Design review of a nanobody against a bacterial acylphosphatase

The starting design is a nanobody (VHH) that sits on a bacterial acylphosphatase using all three CDR loops and part of its framework.

Target: MAKRFVVYGRVQGVGFRYFTWKEAEKIGIKGTVRNCVDGSVEIVAEGNDEQLQDFYNWLKVGPRTASVKRVLEDYIENKRYSDFSIIHR

Starting design: QVQLVESGGGLVQAGGSLRLSCTASGRTFIIDEVAWFRQAPGKEREFLATVDYFTRNTYYMDSVKGRFTISRDKGKNTVYLQMDSLKPEDTAVYYCTAIIEGPGNGPYWGQGTQVTVSS

In silico complex, binder last:
Amino acid sequence: MAKRFVVYGRVQGVGFRYFTWKEAEKIGIKGTVRNCVDGSVEIVAEGNDEQLQDFYNWLKVGPRTASVKRVLEDYIENKRYSDFSIIHR
Amino acid sequence: QVQLVESGGGLVQAGGSLRLSCTASGRTFIIDEVAWFRQAPGKEREFLATVDYFTRNTYYMDSVKGRFTISRDKGKNTVYLQMDSLKPEDTAVYYCTAIIEGPGNGPYWGQGTQVTVSS
């Protein structure tokens, strides 16, 4: 199962991508995270329902370094990622 | 590929200062973001500070804000962490990490440099 999250708020330049990567590894999420030109952060996440729900719940709060205002989520096609990676914008 | 090397660690008395360096080398690359972390014995790595090369913003955790400063030397692909008013609880191995624009997965990590602050 795969989802795409877009996180809005003060979420760039505050270590958000690193903390997202660390949390994804902890939960067992595969996929990617990147900064977007509009100031948001996009995450692609693959996992089971429980993993994706845990990850979403974390994303709504984010790390203490960030201020998350909104998280949009959509189902997407599974790409069978082998790890979780921070990628460029 | 990119290699990161931290340097500048050592033994210092409480209240003293140290400047750490993080030098990136390798093929042609564009740095997106550099962050500093530390890890004390028996603890998890702790995020300290970051600089975003795109926005040029810096961010510091409250535990080091006002005492630690990130700066850059773009010509040498080197990032510094100036550590002032050091305390014994700052004792740790300090790591830098970089996100490099281009193909590949980040983050890239250095091997760390030991900082020991005596009381």

All structures and effects on binding described here are computed predictions, not measurements. Numbering is sequential along each chain and follows no antibody scheme.

In the binder's CDR1, Asp32 and Glu33 form salt bridges with target Arg17, and Asp32 also pairs with target Arg89. Framework residues Phe37 and Trp109 rest on target Tyr18, while Phe47 covers target Gly15, Phe19 and Thr65. CDR2 meets target Gly13, Val14, Thr65 and Arg89, and CDR3 lies against target Trp21, Ile86 and His88. All mutations are in the binder, and each variant is compared with the working design, the best so far.

1. The first variant combines Thr50→Ile, Glu101→Ile, Asn105→Val and Gly106→Lys. Beforehand, Thr50 touches target Val14, Glu101 rests on target His88, Asn105 grazes target Ser85 and Ile86, and Gly106 has no regular partner. The set is predicted to improve binding and becomes the working design. Ile50 extends to target Gly13, Ile101 stays on target His88, and Val105 packs against target Ile86 with a hydrogen bond between their backbones. Lys106 lies on target Trp21 and forms a salt bridge with target Asp83. Firmer CDR3 anchoring is a plausible cause, though no single mutation can be credited.

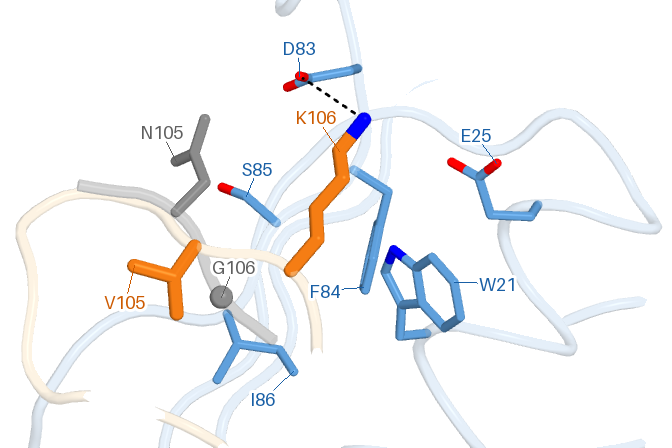
Asn105→Val and Gly106→Lys near target Trp21, Asp83 and Ile86, with old side chains gray, new ones orange and target residues blue. The close-ups each come from a single predicted structure, whose polar contacts are dashed; the text goes by what most predictions agree on, which may be fewer bonds.

2. Gly102→Val changes a residue that brushes target Ile86, Ile87 and His88, while Lys106→Gly removes the side chain on target Trp21 and Asp83. The predicted effect is negative, and neither is kept. Val102 finds no lasting contact, and Gly106 only skims target Ile86. Binder Val105 also loses its hold on target Ile86, as does Tyr59 on target Val14, suggesting that the disturbance spreads beyond the mutated sites.

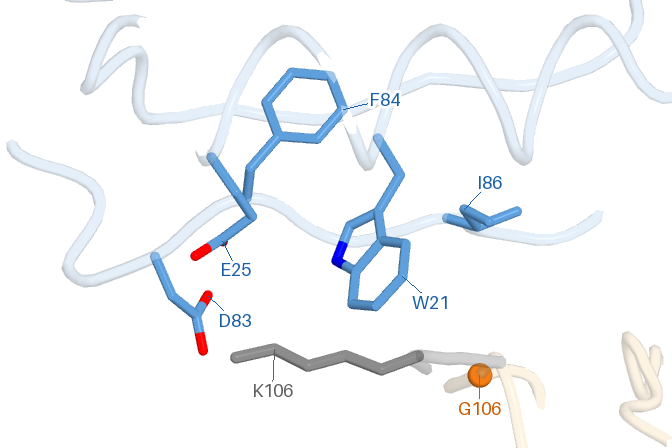
Lys106→Gly with target Trp21, Asp83 and Ile86.

3. Phe54→Asp replaces a ring resting on target Arg89, and Lys106→Gly again removes the partner of target Trp21 and Asp83. This pair is expected to reduce affinity sharply and is dropped. The binder cannot be placed reliably, so any pairing of Asp54 with the arginine is unknown. The missing lysine, shared with variant 2, is a reasonable suspect.

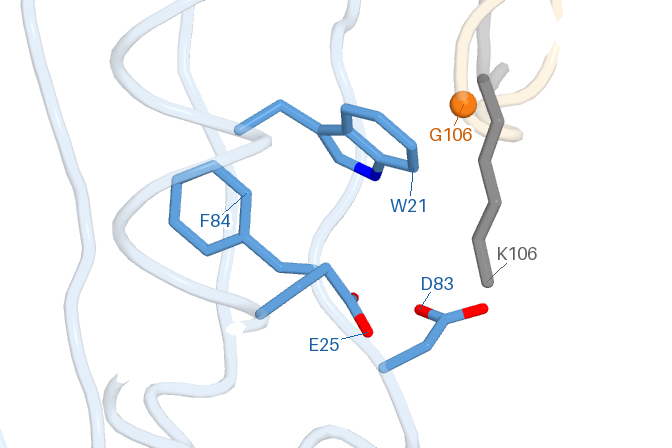
Lys106→Gly with target Trp21, Glu25, Asp83 and Phe84.

4. Gly102→Arg comes with Pro107→Gly. The glycine lightly touches target Ile86 through His88, and the proline nestles among target Tyr18, Trp21 and Ile86. A large predicted loss leaves the working design unchanged. No dependable pose emerges, but exchanging a rigid ring for glycine could cost both packing and loop shape, and arginine may crowd position 102.

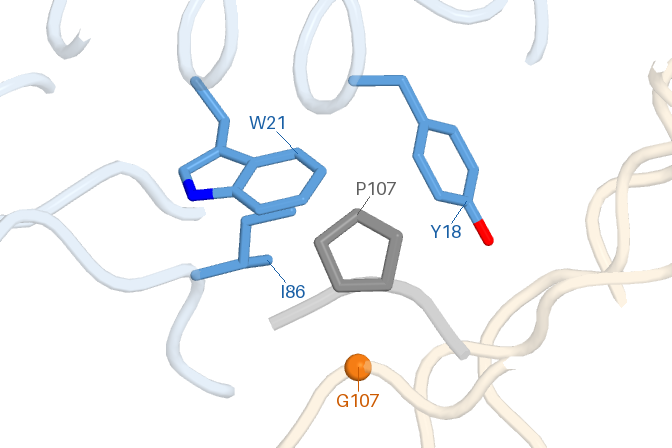
Pro107→Gly beside target Tyr18, Trp21 and Ile86.

5. This variant carries Asp52→Ser, Phe54→Leu, Ile99→Trp and Gly104→Ala. Asp52 grazes target Gly13, Phe54 meets target Arg89, Ile99 lies against target Arg17 and Ile86, and Gly104 skims target Ser85 through Ile87. Together they are predicted to impair binding severely and are discarded. The pose is uncertain. Tryptophan may be too bulky for the space isoleucine fills, although its effect is not isolated.

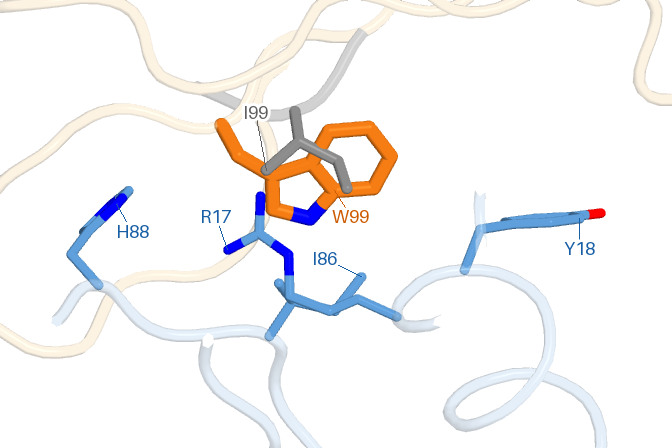
Ile99→Trp among target Arg17, Tyr18, Ile86 and His88.

6. Asp32→Tyr, Ile50→Val, Ile99→Met and Lys106→Leu are made together. On the target, the old residues respectively contact Arg17, Gly13 and Val14, Arg17 and Ile86, and Trp21 and Asp83. The predicted effect is strongly negative, so none is retained. There is no trustworthy arrangement to inspect, but removing the charges that pair with target Arg17 and Asp83 probably contributes.

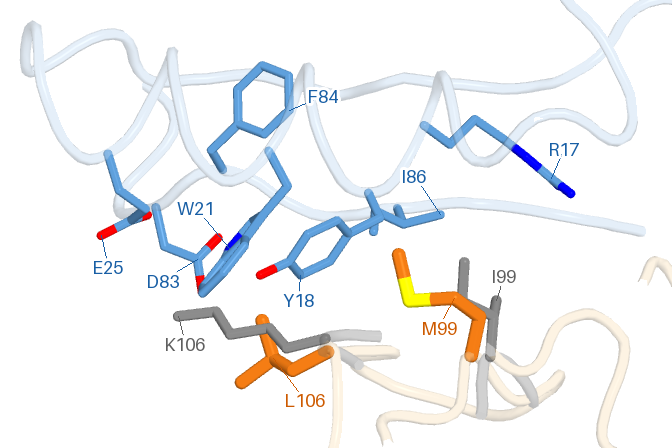
Lys106→Leu and Ile99→Met near target Arg17, Trp21, Asp83 and Ile86.

7. Ile50→Met, Phe54→Ile, Ile99→Leu and Val105→Leu each exchange one hydrophobic residue for another. Ile50 covers target Gly13 and Val14, Phe54 touches target Arg89, and Ile99 and Val105 share target Ile86, with Ile99 also on target Arg17. Affinity is expected to fall steeply, and the working design stands. The binder finds no clear placement, which suggests that shape matters as well as hydrophobicity somewhere in this set.

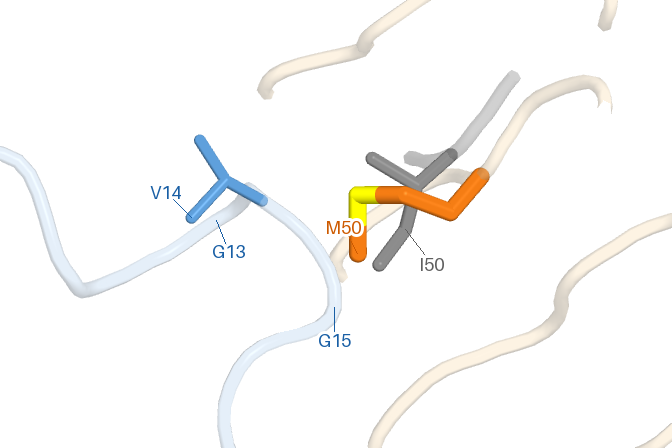
Ile50→Met next to target Gly13, Val14 and Gly15.

8. Asp32→Asn, Ile50→Leu, Phe54→Leu and Pro107→Ser alter the salt bridge to target Arg17, the CDR2 packing on target Gly13, Val14 and Arg89, and the proline's seat on target Tyr18, Trp21 and Ile86. The predicted loss is large, and the variant is set aside. With the pose unresolved, the lost charge and the lost proline ring are both candidate causes.

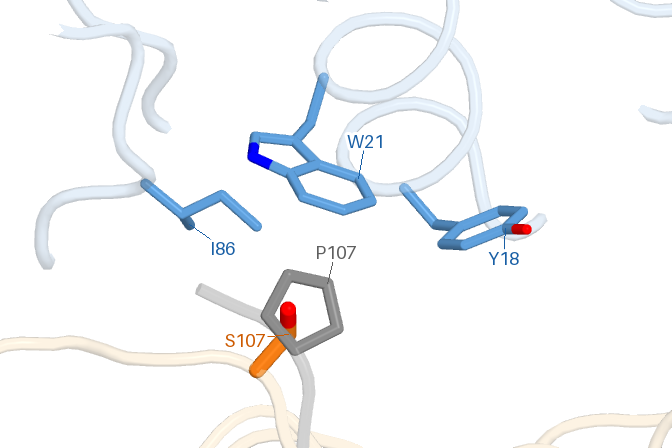
Pro107→Ser near target Tyr18, Trp21 and Ile86, with the variant laid onto the earlier pose.

9. Pro103→Arg changes a CDR3 residue in glancing contact with target Ile87. It is predicted to impair binding and is not adopted here. Arg103 gains no stable partner, while binder Val105 stops packing against target Ile86 and Lys106 against target Asp83. In this background, the substitution seems to unsettle the neighbouring stretch of loop.

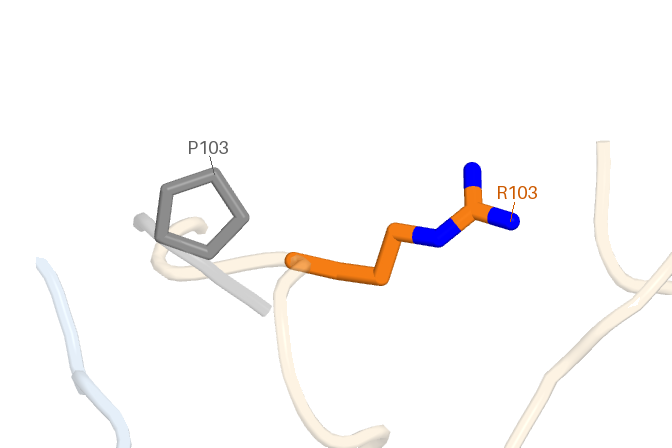
Pro103→Arg, with the old binder laid onto the new pose and no target residue near enough to draw.

10. Phe54→Leu alone replaces the ring lying on target Arg89. Predicted binding is essentially unchanged, and the working design stays. Leu54 makes no persistent contact, so the ring's packing appears dispensable. This mutation by itself is therefore unlikely to explain variants 5 and 8.

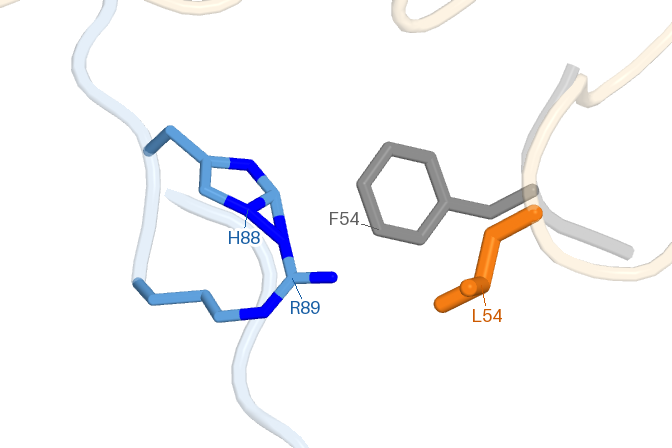
Phe54→Leu beside target His88 and Arg89.

11. Asp52→Glu lengthens a residue that just reaches target Gly13, and Tyr59→Leu replaces the ring on target Val14 and Thr65. The pair is expected to reduce affinity and is not kept. Glu52 packs against target Gly13 and hydrogen-bonds to its backbone, and Leu59 retains the tyrosine's partners. Binder Asp32 gains a hydrogen bond to target His88, while Phe54 leaves target Arg89. These contacts do not readily explain the loss.

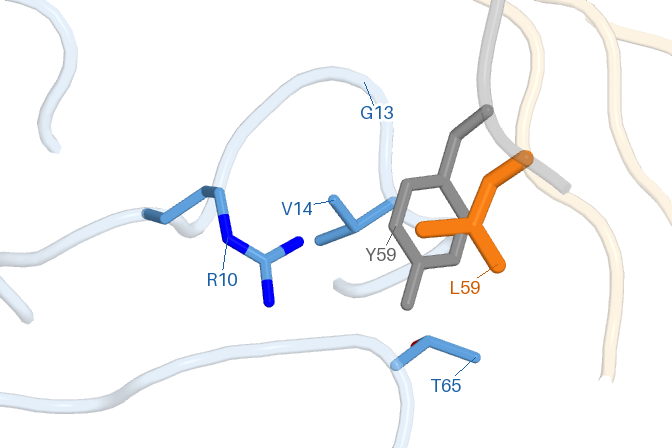
Tyr59→Leu with target Arg10, Gly13, Val14 and Thr65.

12. Asp52→Asn removes a charge at the edge of target Gly13, and Phe54→Leu removes the ring on target Arg89. The result is a predicted gain, and both enter the working design. Neither new residue holds a steady contact, but binder Asp32 hydrogen-bonds to target His88. Comparison with variant 10 points to Asn52, at least alongside Leu54. Its effect may be indirect, and the new bond cannot be the whole explanation, since variant 11 has it too.

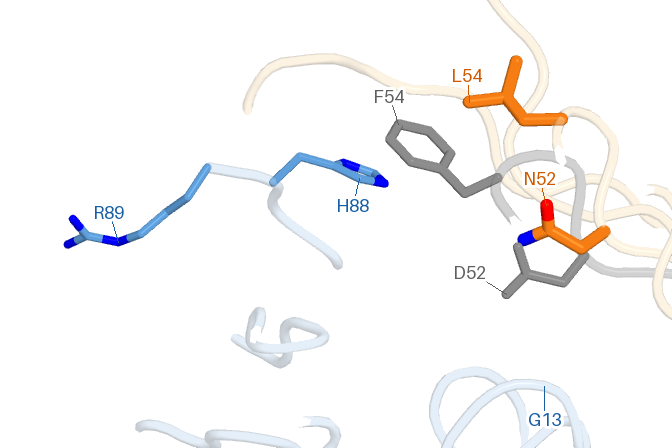
Phe54→Leu and Asp52→Asn near target Gly13, His88 and Arg89.

13. Leu54→Gly removes a side chain with no regular partner, and Ile101→Leu reshapes the one on target His88. The predicted effect is negative, and both are dropped. Gly54 remains unengaged and Leu101 still touches the histidine, but binder Asp32 loses its hydrogen bond to it. Altered branching at 101 or extra flexibility at 54 could be responsible.

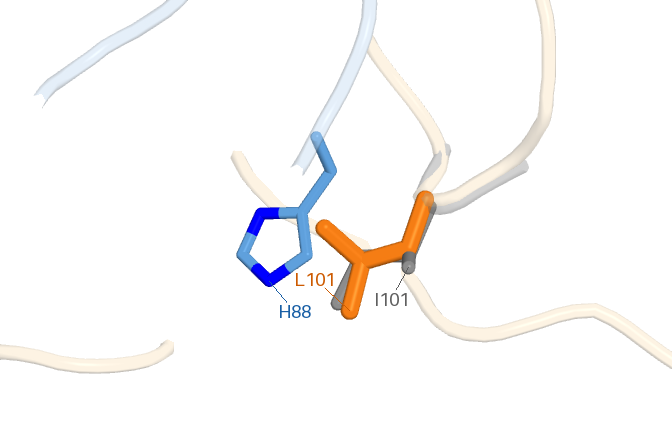
Ile101→Leu against target His88.

14. Pro107→Ala changes only the residue seated among target Tyr18, Trp21 and Ile86. It is predicted to impair binding greatly, so proline stays. No reliable pose remains, as with glycine and serine in variants 4 and 8, but here the position is isolated. Proline probably both fits against the aromatic rings and restrains the CDR3 backbone.

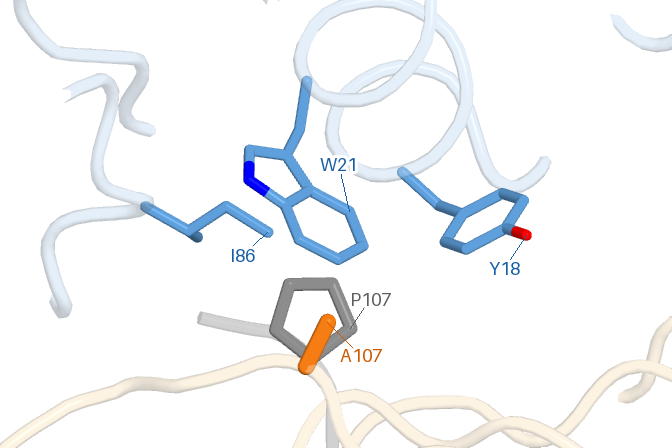
Pro107→Ala among target Tyr18, Trp21 and Ile86.

15. Pro103→Arg is tried again, now where the proline has no lasting target contact. It is expected to enhance affinity markedly and joins the working design. Arg103 only brushes target Ile86 and Ile87, but binder Gly102 forms a backbone-to-backbone hydrogen bond with target His88, and Phe37 reaches target Phe19. The benefit probably comes from how the loop settles. Only Asn52 and Leu54 distinguish this from variant 9, so the mutation's effect appears to depend on CDR2.

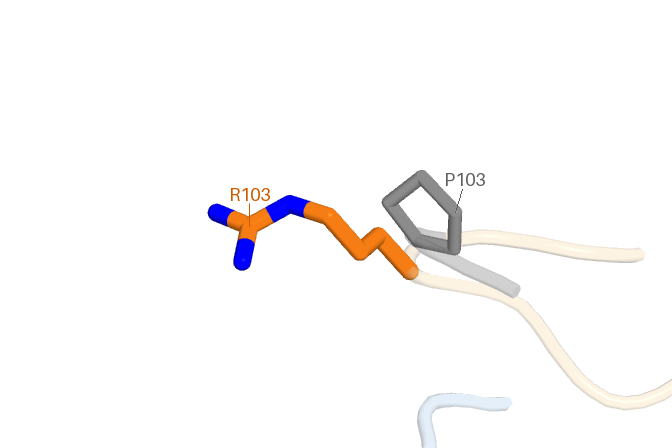
Pro103→Arg, with no target residue close enough to draw.

16. Lys106→Phe replaces the residue that lies on target Trp21 and pairs with target Asp83. A large predicted loss follows, and lysine is retained. The complex has no well-defined pose. Phenylalanine could in principle pack against tryptophan, but it cannot supply lysine's combination of a slender hydrocarbon stem and a positive tip.

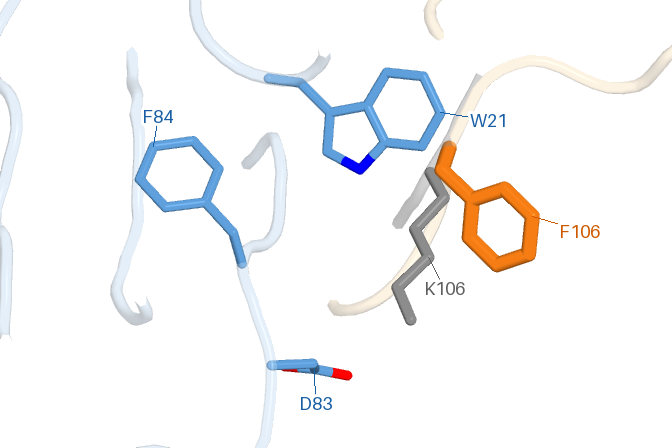
Lys106→Phe beside target Trp21, Asp83 and Phe84.

17. Gly102→Asn adds a side chain where the binder's backbone hydrogen-bonds to target His88. The predicted effect is strongly negative, and glycine stays. Asn102 merely grazes the histidine, and binder Val105 no longer packs against target Ile86. This close approach may require glycine's small size or backbone freedom, consistent with the variants carrying valine or arginine here.

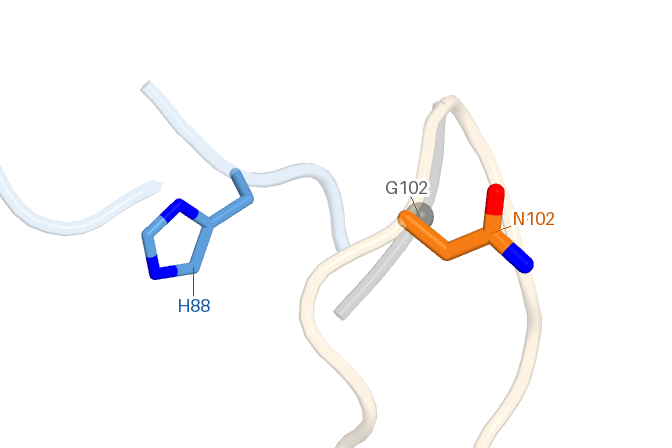
Gly102→Asn next to target His88.

18. Asp32→Thr changes the partner of target Arg17 and His88, and Lys106→Asn changes that of target Trp21 and Asp83. The pair is expected to reduce affinity substantially and is not kept. The binder adopts a different pose, with Thr32 just reaching target Lys22 and Asn106 unengaged. The lost salt bridges may help set its orientation, though their contributions are not separated.

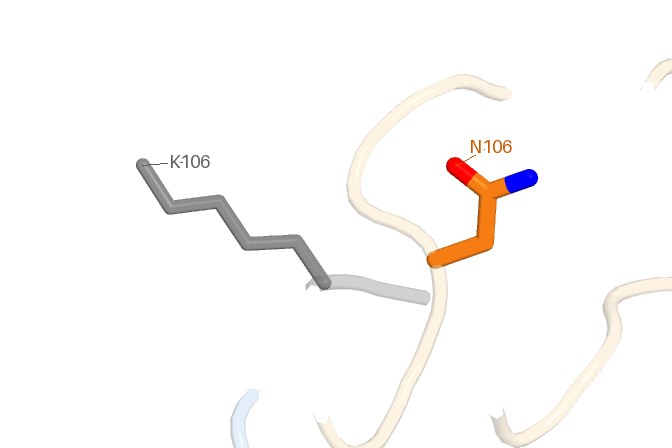
Lys106→Asn, with the old binder laid onto the new pose and no target residue within drawing range.

The best design overall is variant 15, a large predicted gain over the start. It carries Thr50→Ile, Asp52→Asn, Phe54→Leu, Glu101→Ile, Pro103→Arg, Asn105→Val and Gly106→Lys, and its interface is modelled with confidence.

Final design: QVQLVESGGGLVQAGGSLRLSCTASGRTFIIDEVAWFRQAPGKEREFLAIVNYLTRNTYYMDSVKGRFTISRDKGKNTVYLQMDSLKPEDTAVYYCTAIIIGRGVKPYWGQGTQVTVSS

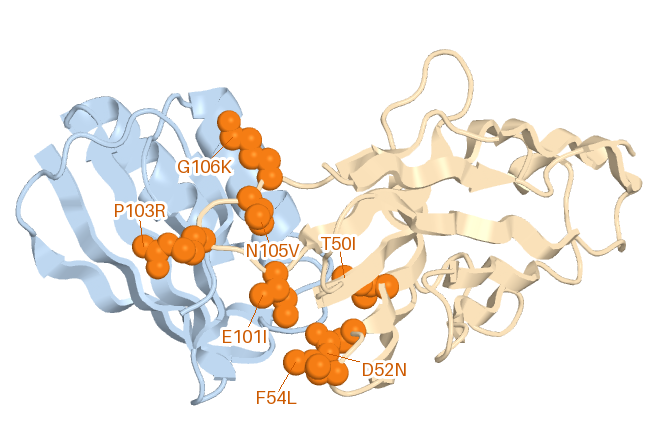
The final complex, with the target pale blue, the binder pale orange and side chains that differ from the start as orange spheres.

The predictions favor a binder whose CDR3 runs along the target's Ile86 to His88 segment, with backbone hydrogen bonds from Gly102 and Val105 and branched hydrophobic side chains at 99, 101 and 105. The clearest preferences, each backed by a single mutation, are glycine at 102, lysine at 106 for target Trp21 and Asp83, and proline at 107 for target Tyr18, Trp21 and Ile86. Acidic residues at binder positions 32 and 33 meet target Arg17, while aromatics at 37, 47, 59 and 109 cover target Val14, Tyr18, Phe19 and Thr65, although Glu33 and the framework residues are untested.

The predictions also favor neutral asparagine at 52 and need no ring at 54, and they favor arginine at 103 only with Asn52 and Leu54 in place. They argue against adding a side chain at 102, removing the charge at 106 or replacing Pro107. Changes to Asp32 and Ile99 also call for caution, though that evidence comes only from combined mutations.